An isoleucine on a helix of the target lies at the centre of the starting interface, surrounded by other nonpolar side chains and a rim of lysines. The target is a rhodanese domain-containing protein from Campylobacterota, possibly a single domain of it, and the binder is a 116-residue nanobody. All structures and binding effects here are model predictions, and experiments might show something different.

Target sequence: MKIIAFILMLAVVASAGKYDKVKITPDMPYIYVYHKGKAVKVHRIQNTKHKLSGEYAKIYRPGKDIQPIKTHKDIQTIGEVEVLQFMSKKGNKKKGLLVDLRPKKVYKKESIPSAVNIPYETKDNKVKIKKILKILGAKRKSDGSLDTSRALDIAFYCDGLWSEKSPEFIKTFLDLGYPAEKILYYRGGMQMWKILGFTTVTNK

Starting nanobody: EVKLVESGGGLVQPGGSLRLSCAASGSDFILMIMGWYRQTPGKQRDLVADIIVLGGANYGDSVKGRFTISRDNTKNTVYLQMNSLKPEDTAVYYCYGDNPDDKKYWGQGTQVTVSS

A model of the two together, with the target as the first chain:
């Protein structure tokens, strides 16, 4: 009796994510990513009565326009399925990085798993932005050219469709010589992530 | 403020191995470039290896193929595995960290001695 109950309880825990009723897609019900070295399951909220609240429940943004799907001719815009594939394929193999451009305070409260924070205003600090390029594997050589042999694939996101911050940050990276083919624009951002009920993490 | 603490140095015979560790305390470890320099008396510090946010590594020419740098972001620690050690590897090894705020941090150093 107790041994059988123990085995059933362990089997239920081990398979809980496999049997999610609310799936990302039929063929991809969830993924695992690494956030600060720890495995995090990314899936949809299973409570179907869950409701959005706070900033990301607001549809309208005074004075803000919806950003174009194609922001720069050489930059791929990705949606939620593609960013999940990026995270699981490139991110987990340490070949790509998801970058949150929101303010540090907002990132600390809640972010997409595996994302690191590079606040948008960093683009205006020439010393910091050069250091960020180096951290991402693109080092300025003595002749002024950019060594991209270690450059990561990067997916940028911000608050959502109305945020100009990712397109502007991408333009700064392009102007500094970062390879366009290594940059992805996750246009839906935090708002669409939350609308779809995907897992988030705290970064305290 | 970031504090770096090295460990794992010591005396080893030629051809031997050592593993250095550097534990970082403070904020922002994941966006730091972490690495190791070494210094012999009367000489400048030389780059041994560095490692960026997702593990992309760079090595000094004299250590390529013998040394491996790695990082554990859950423990805020960087490691240097040193194999096939030579007497020329004898030095004080310093952990360093370099962050987006253009501030470099140095450990106190750990002695590695390779002799018969």

Numbering is sequential along each chain and follows no antibody scheme. That central target residue, Ile135, touches all three binding loops: CDR1 through Ile33, CDR2 through Ile52 and Val53, and CDR3 through Pro100. Aspartates in CDR3 form salt bridges with target Lys128 and Lys131. Every mutation is in the binder, and each mutant is made from and compared with the best design so far, called the parent.

## Mutant 1: position 54

Changing leucine 54 to isoleucine in CDR2 leaves predicted affinity about the same. Leucine lies against target Lys94, Gly96, Leu97 and Leu152, whereas isoleucine reaches only Lys94 and Leu152. Binder Pro100 also gains contact with target Lys128. The Gly96 and Leu97 contacts appear dispensable, and the parent is kept.

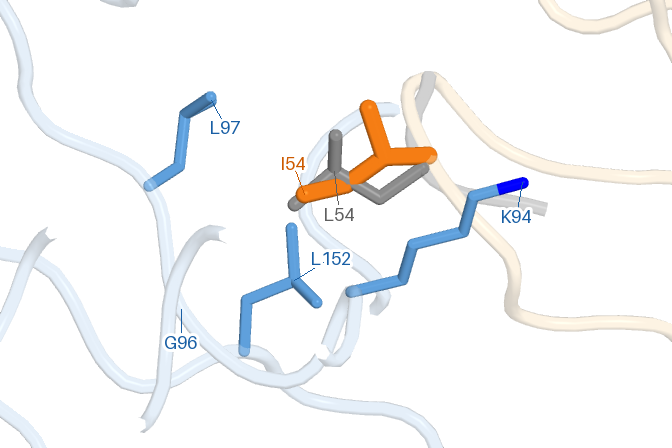
Leucine 54 to isoleucine near target Lys94, Gly96, Leu97 and Leu152, with the old side chain gray, the new one orange and target residues blue. These views use one predicted model apiece and draw its polar contacts as dashes; a bond that most other predictions lack is treated as absent in the text.

## Mutant 2: positions 30, 54 and 58

Combining isoleucine 30 to valine, leucine 54 to proline and asparagine 58 to isoleucine gives a much poorer predicted binder. The model cannot place it reliably. Valine shortens the CDR1 side chain resting on target Val116, proline constrains the CDR2 backbone, and isoleucine removes a polar group beside target Arg150. Any of these could be responsible.

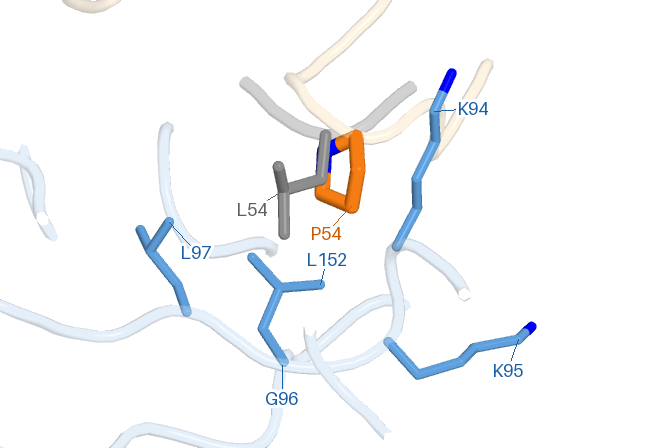
Leucine 54 to proline, laid onto the parent's pose near target Lys94, Leu97 and Leu152.

## Mutant 3: position 31

Mutating leucine 31 to tyrosine in CDR1 is expected to hurt greatly. Leucine makes a nonpolar contact with Val116 on a target strand, and the mutant has no dependable pose. The broad ring and its hydroxyl may not fit the space that leucine fills.

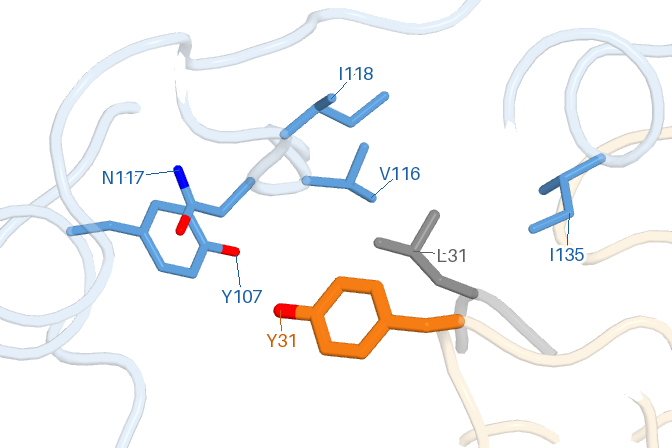
Leucine 31 to tyrosine, laid onto the parent's pose near target Val116, Ile118 and Ile135.

## Mutant 4: position 31

With leucine 31 to glycine, predicted affinity falls, and the binding position is again uncertain. Glycine has no side chain to cover target Val116 and may also loosen the loop. Together with the tyrosine result, this suggests a need for a medium-sized nonpolar residue.

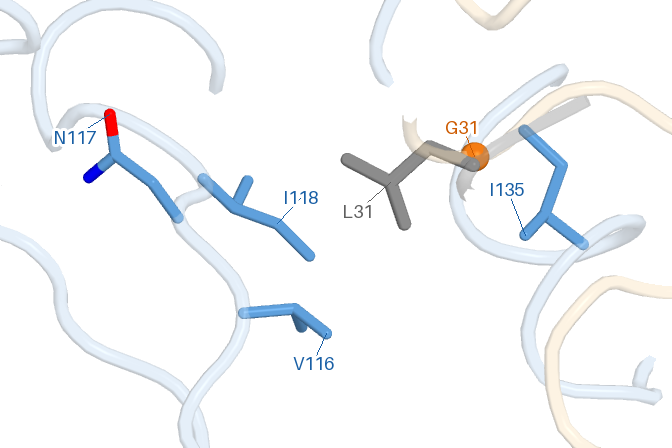
Leucine 31 to glycine, laid onto the parent's pose near target Val116 and Ile118.

## Mutant 5: position 52

Changing isoleucine 52 to methionine in CDR2 is predicted to be harmful. Isoleucine rests on target Ile135, while the mutant yields no trustworthy pose. Both residues are nonpolar, so the longer, more flexible methionine may simply be the wrong shape.

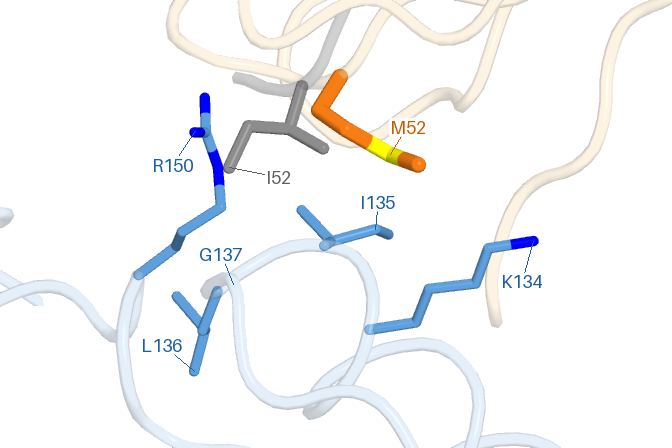
Leaving isoleucine 52 for methionine, shown near target Lys134, Ile135 and Arg150.

## Mutant 6: position 54

The leucine 54 to serine mutant comes out ahead in the prediction and becomes the parent. Serine keeps the contact with target Leu152 but gives up Lys94, Gly96 and Leu97. Elsewhere, binder Asn58 gains a hydrogen bond to target Lys139, and binder Val53 leaves target Ile135. A small polar residue may suit this lysine-flanked spot and let the loop settle differently, despite covering less of the target.

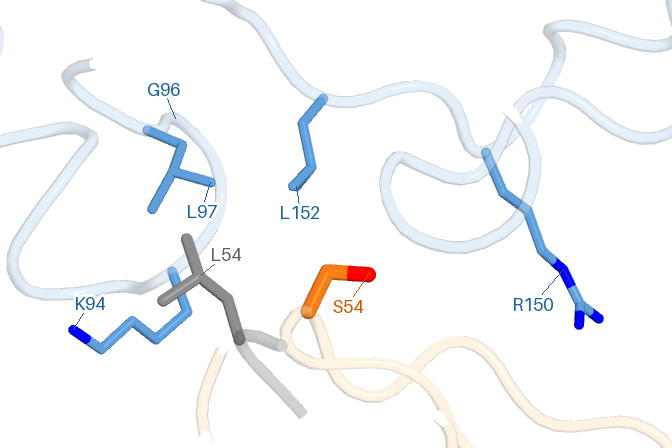
Leucine 54 to serine near target Lys94, Leu97 and Leu152.

## Mutant 7: position 52

Mutating isoleucine 52 to leucine is expected to help, and the mutation is carried forward. Leucine only grazes target Lys134 and Ile135, but binder Val53 returns to Ile135 and framework Asn73 meets target Lys94. Binder Ile33 and Asp98 lose packing against target Lys134 and Lys131, respectively, and binder Ala57 loses a backbone hydrogen bond to target Arg150. These exchanges do not clearly explain the gain, though leucine's branching may position its neighbours better.

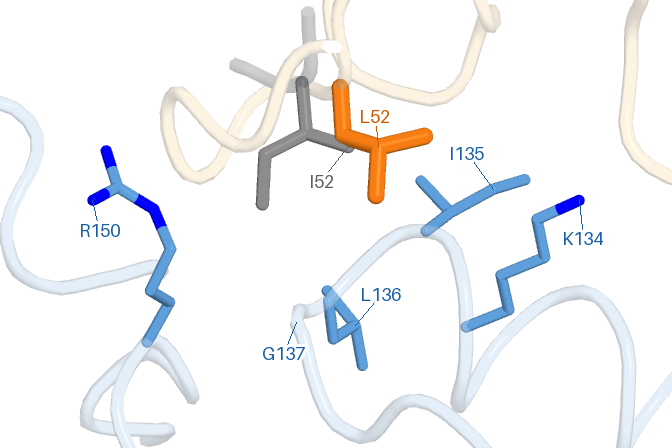
Isoleucine 52 to leucine near target Lys134, Ile135 and Arg150.

## Mutant 8: positions 33, 53 and 58

Predicted affinity falls steeply with isoleucine 33 to phenylalanine, valine 53 to arginine and asparagine 58 to tyrosine. No reliable pose emerges. In the parent, Ile33 and Val53 both cover target Ile135, Val53 also touches target Leu152, and Asn58 brushes target Lys139. Crowding, or a positive charge on a nonpolar patch ringed by lysines, could explain the loss, but the mutations are not tested separately.

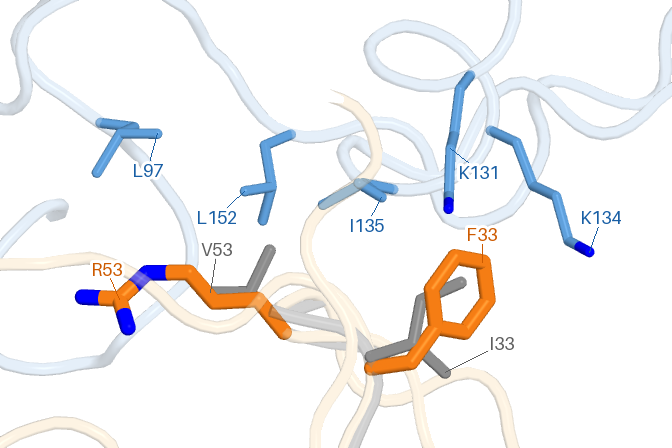
Isoleucine 33 to phenylalanine and valine 53 to arginine, laid onto the parent's pose near target Lys134, Ile135 and Leu152.

## Mutant 9: position 54

Changing serine 54 to tyrosine puts the mutant far behind in the prediction. The ring adds target Lys94 and Leu97 to serine's Leu152 contact, and binder Ile33 regains target Lys134. However, binder Ile30, Asn73 and Thr74 lose target Leu97, Lys94 and Tyr34, respectively. A bulky residue here appears to gain its contacts by displacing other parts of the binder.

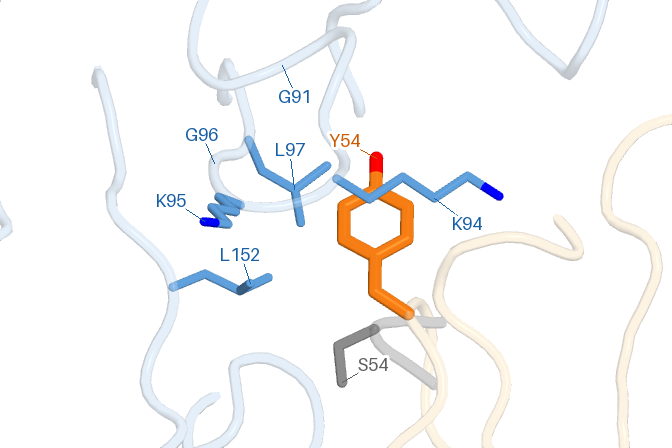
Serine 54 to tyrosine near target Lys94, Leu97 and Leu152, with the parent laid onto the new pose.

## Mutant 10: position 31

Mutating leucine 31 to serine is predicted to be very harmful. In this parent, leucine covers both Val116 and Ile118 of the target, and without it the model finds no convincing placement. A short polar side chain probably leaves this hydrophobic patch unfilled.

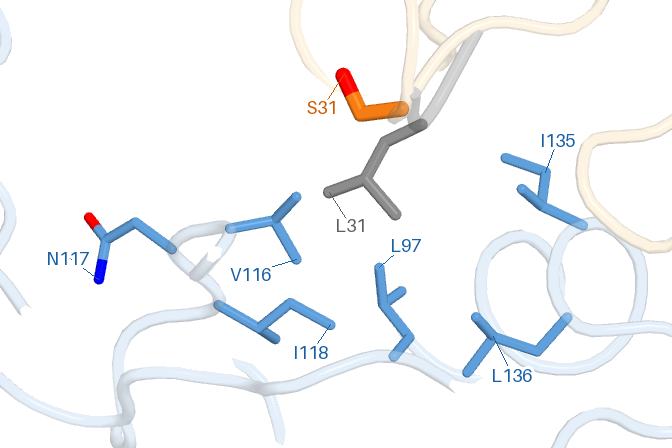
Leucine 31 to serine, laid onto the parent's pose near target Val116 and Ile118.

## Mutant 11: positions 52, 54 and 56

Together, leucine 52 to phenylalanine, serine 54 to leucine and glycine 56 to serine make a far poorer predicted binder. Phe52 sits on target Ile135, Leu54 regains target Lys94 and Leu97, and Ser56 hydrogen-bonds to target Arg150. Yet binder Ile30 loses target Leu97, while framework Asn73 and Thr74 slide from target Lys94 and Tyr34 to Lys36 and Gly37. The losses echo those with Tyr54, consistent with crowding at position 54, although the other mutations may contribute.

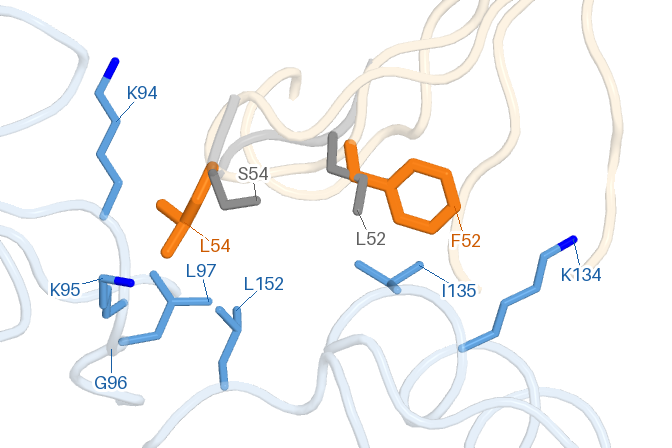
Serine 54 to leucine and leucine 52 to phenylalanine near target Lys94, Leu97 and Ile135, with the parent laid onto the new pose.

## Mutant 12: positions 28, 99 and 100

With aspartate 28 to glutamate, asparagine 99 to aspartate and proline 100 to isoleucine, predicted affinity rises, and all three are carried forward. Position 28 in CDR1 makes no stable target contact in either form. In CDR3, Asp99 keeps the backbone hydrogen bond to target Lys131, and Ile100 touches only target Ile132, where proline also reached Lys128 and Ile135. Extra negative charge near the lysines or a less constrained loop may help, but no single mutation can be credited.

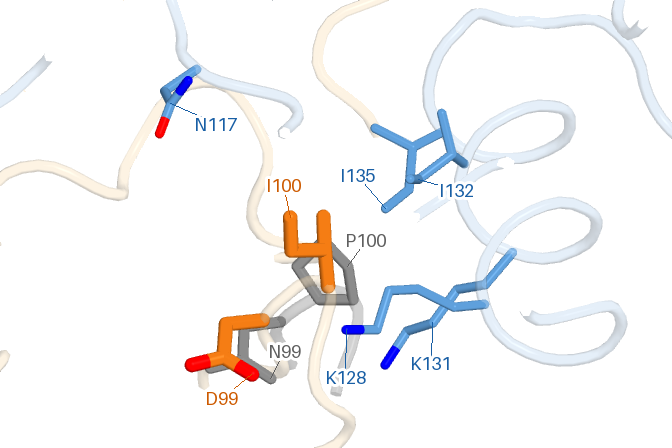
Proline 100 to isoleucine and asparagine 99 to aspartate near target Lys128, Lys131 and Ile132.

## Mutant 13: position 30

Changing isoleucine 30 to phenylalanine in CDR1 is expected to hurt. Both side chains contact target Leu97 and Val116, and binder Ser54 even gains a hydrogen bond to the backbone of target Ile135. The contacts do not account for the loss, though a flat ring may fit less snugly.

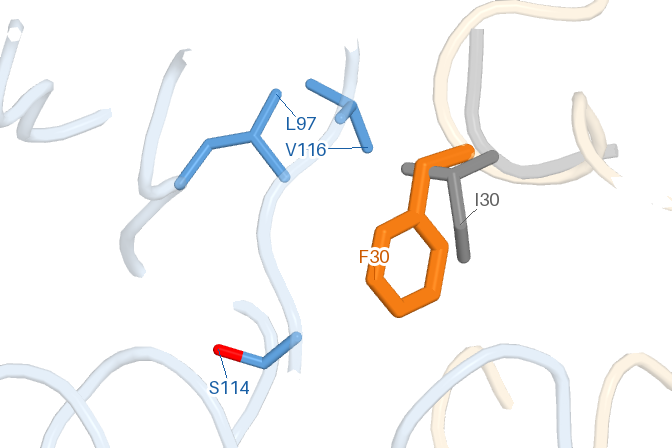
Isoleucine 30 to phenylalanine near target Leu97 and Val116.

## Mutant 14: positions 27, 99 and 102

The combination of serine 27 to lysine, aspartate 99 to tryptophan and aspartate 102 to isoleucine comes out far behind in the prediction. Position 27 loses its packing and backbone hydrogen bond with target Lys36. Ile102 lies along target Lys128, Lys131 and Ile132, with a backbone hydrogen bond to Lys131 but no salt bridge. The pose shifts: Trp99 moves from target Lys131 onto Val116, binder Ile30 loses target Leu97 and Val116, and binder Leu31 loses target Ile118. Both the displacement of CDR1 and the more positive charge plausibly contribute.

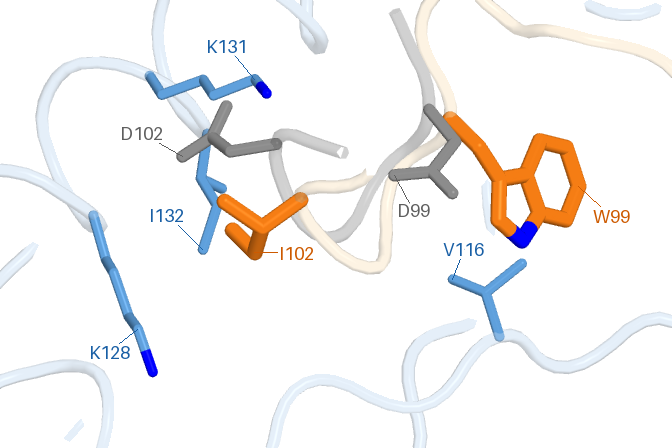
Aspartate 102 to isoleucine and aspartate 99 to tryptophan near target Val116, Lys131 and Ile132, with the parent laid onto the new pose.

## Mutant 15: positions 27, 53 and 100

Introducing serine 27 to phenylalanine, valine 53 to tryptophan and isoleucine 100 to phenylalanine is predicted to be strongly harmful. Phe27 lets go of target Lys36, Trp53 exchanges target Ile135 for Lys94, and Phe100 adds target Thr122 to its Ile132 contact. Binder Leu52 also leaves target Ile135, and binder Thr74 leaves target Tyr34. The rings may collectively lift CDR2 off the central isoleucine.

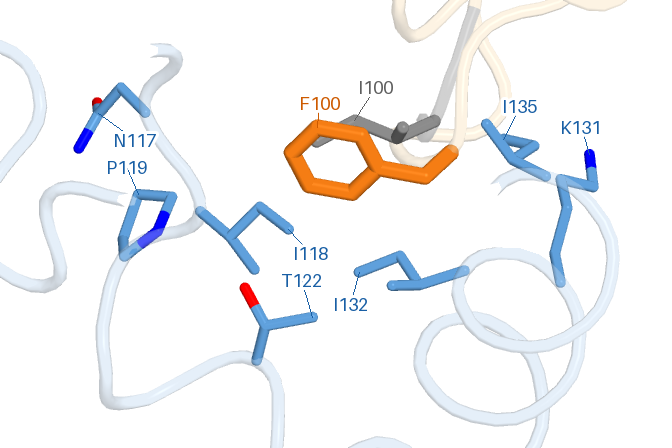
Isoleucine 100 to phenylalanine near target Thr122, Ile132 and Ile135.

## Mutant 16: positions 100, 101 and 104

Predicted affinity falls sharply with isoleucine 100 to valine, aspartate 101 to tyrosine and lysine 104 to phenylalanine, all in CDR3. Val100 retains target Ile132, but Tyr101 trades the salt bridge with target Lys128 for glancing contact with Asn117 and Pro119. Phe104 removes a positive charge near target Lys131 without forming a lasting contact. The lost salt bridge is a likely cause, though it is not isolated.

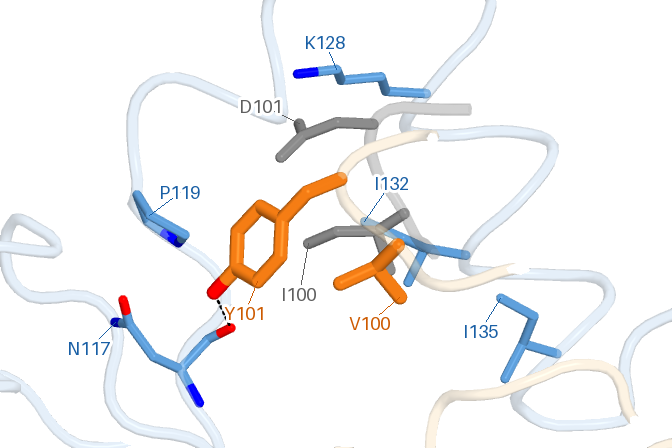
Isoleucine 100 to valine and aspartate 101 to tyrosine near target Asn117, Lys128 and Ile132.

## What the predictions favor

The best design overall is mutant 12, which differs from the start by carrying Glu28, Leu52, Ser54, Asp99 and Ile100. It is a far better predicted binder, with a confidently modelled interface.

Final nanobody: EVKLVESGGGLVQPGGSLRLSCAASGSEFILMIMGWYRQTPGKQRDLVADILVSGGANYGDSVKGRFTISRDNTKNTVYLQMNSLKPEDTAVYYCYGDDIDDKKYWGQGTQVTVSS

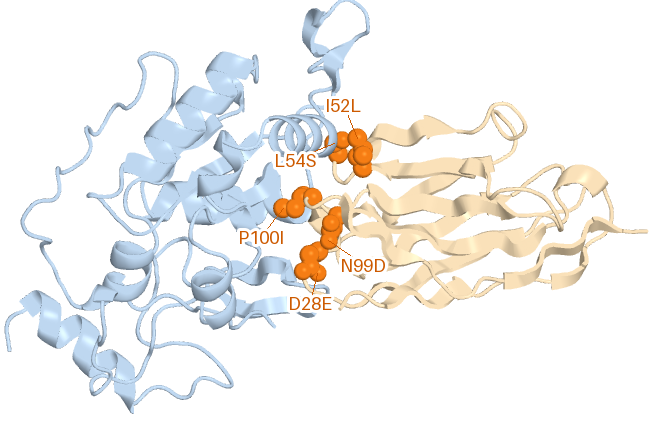
The final complex, with the target pale blue, the binder pale orange and side chains that differ from the start as orange spheres.

On the target's hydrophobic surface, the predictions favor branched aliphatic side chains. Binder Ile30 and Leu31 cover target Leu97, Val116 and Ile118, and none of the replacements tried for Leu31 is tolerated. Binder Ile33, Leu52 and Val53 gather around target Ile135, while binder Ile100 meets target Ile132. Position 54, beside target Leu152, does best with a small serine, which appears to leave room for framework Asn73 and Thr74 on target Lys94 and Tyr34.

At the lysine rim, the predictions favor acidic partners: binder Asp98 and Asp102 for target Lys131, and binder Asp101 for target Lys128. Binder Ser27 holds target Lys36. The evidence for these rests on modelled contacts and combined mutations, so it is less direct.

The changes to avoid are aromatic rings at positions 30, 31 and 54, a small residue at 31, methionine at 52 and, more tentatively, added positive charge or loss of the CDR3 aspartates. On this target, the predictions favor side chains that fit without displacing their neighbours over those that simply touch more surface.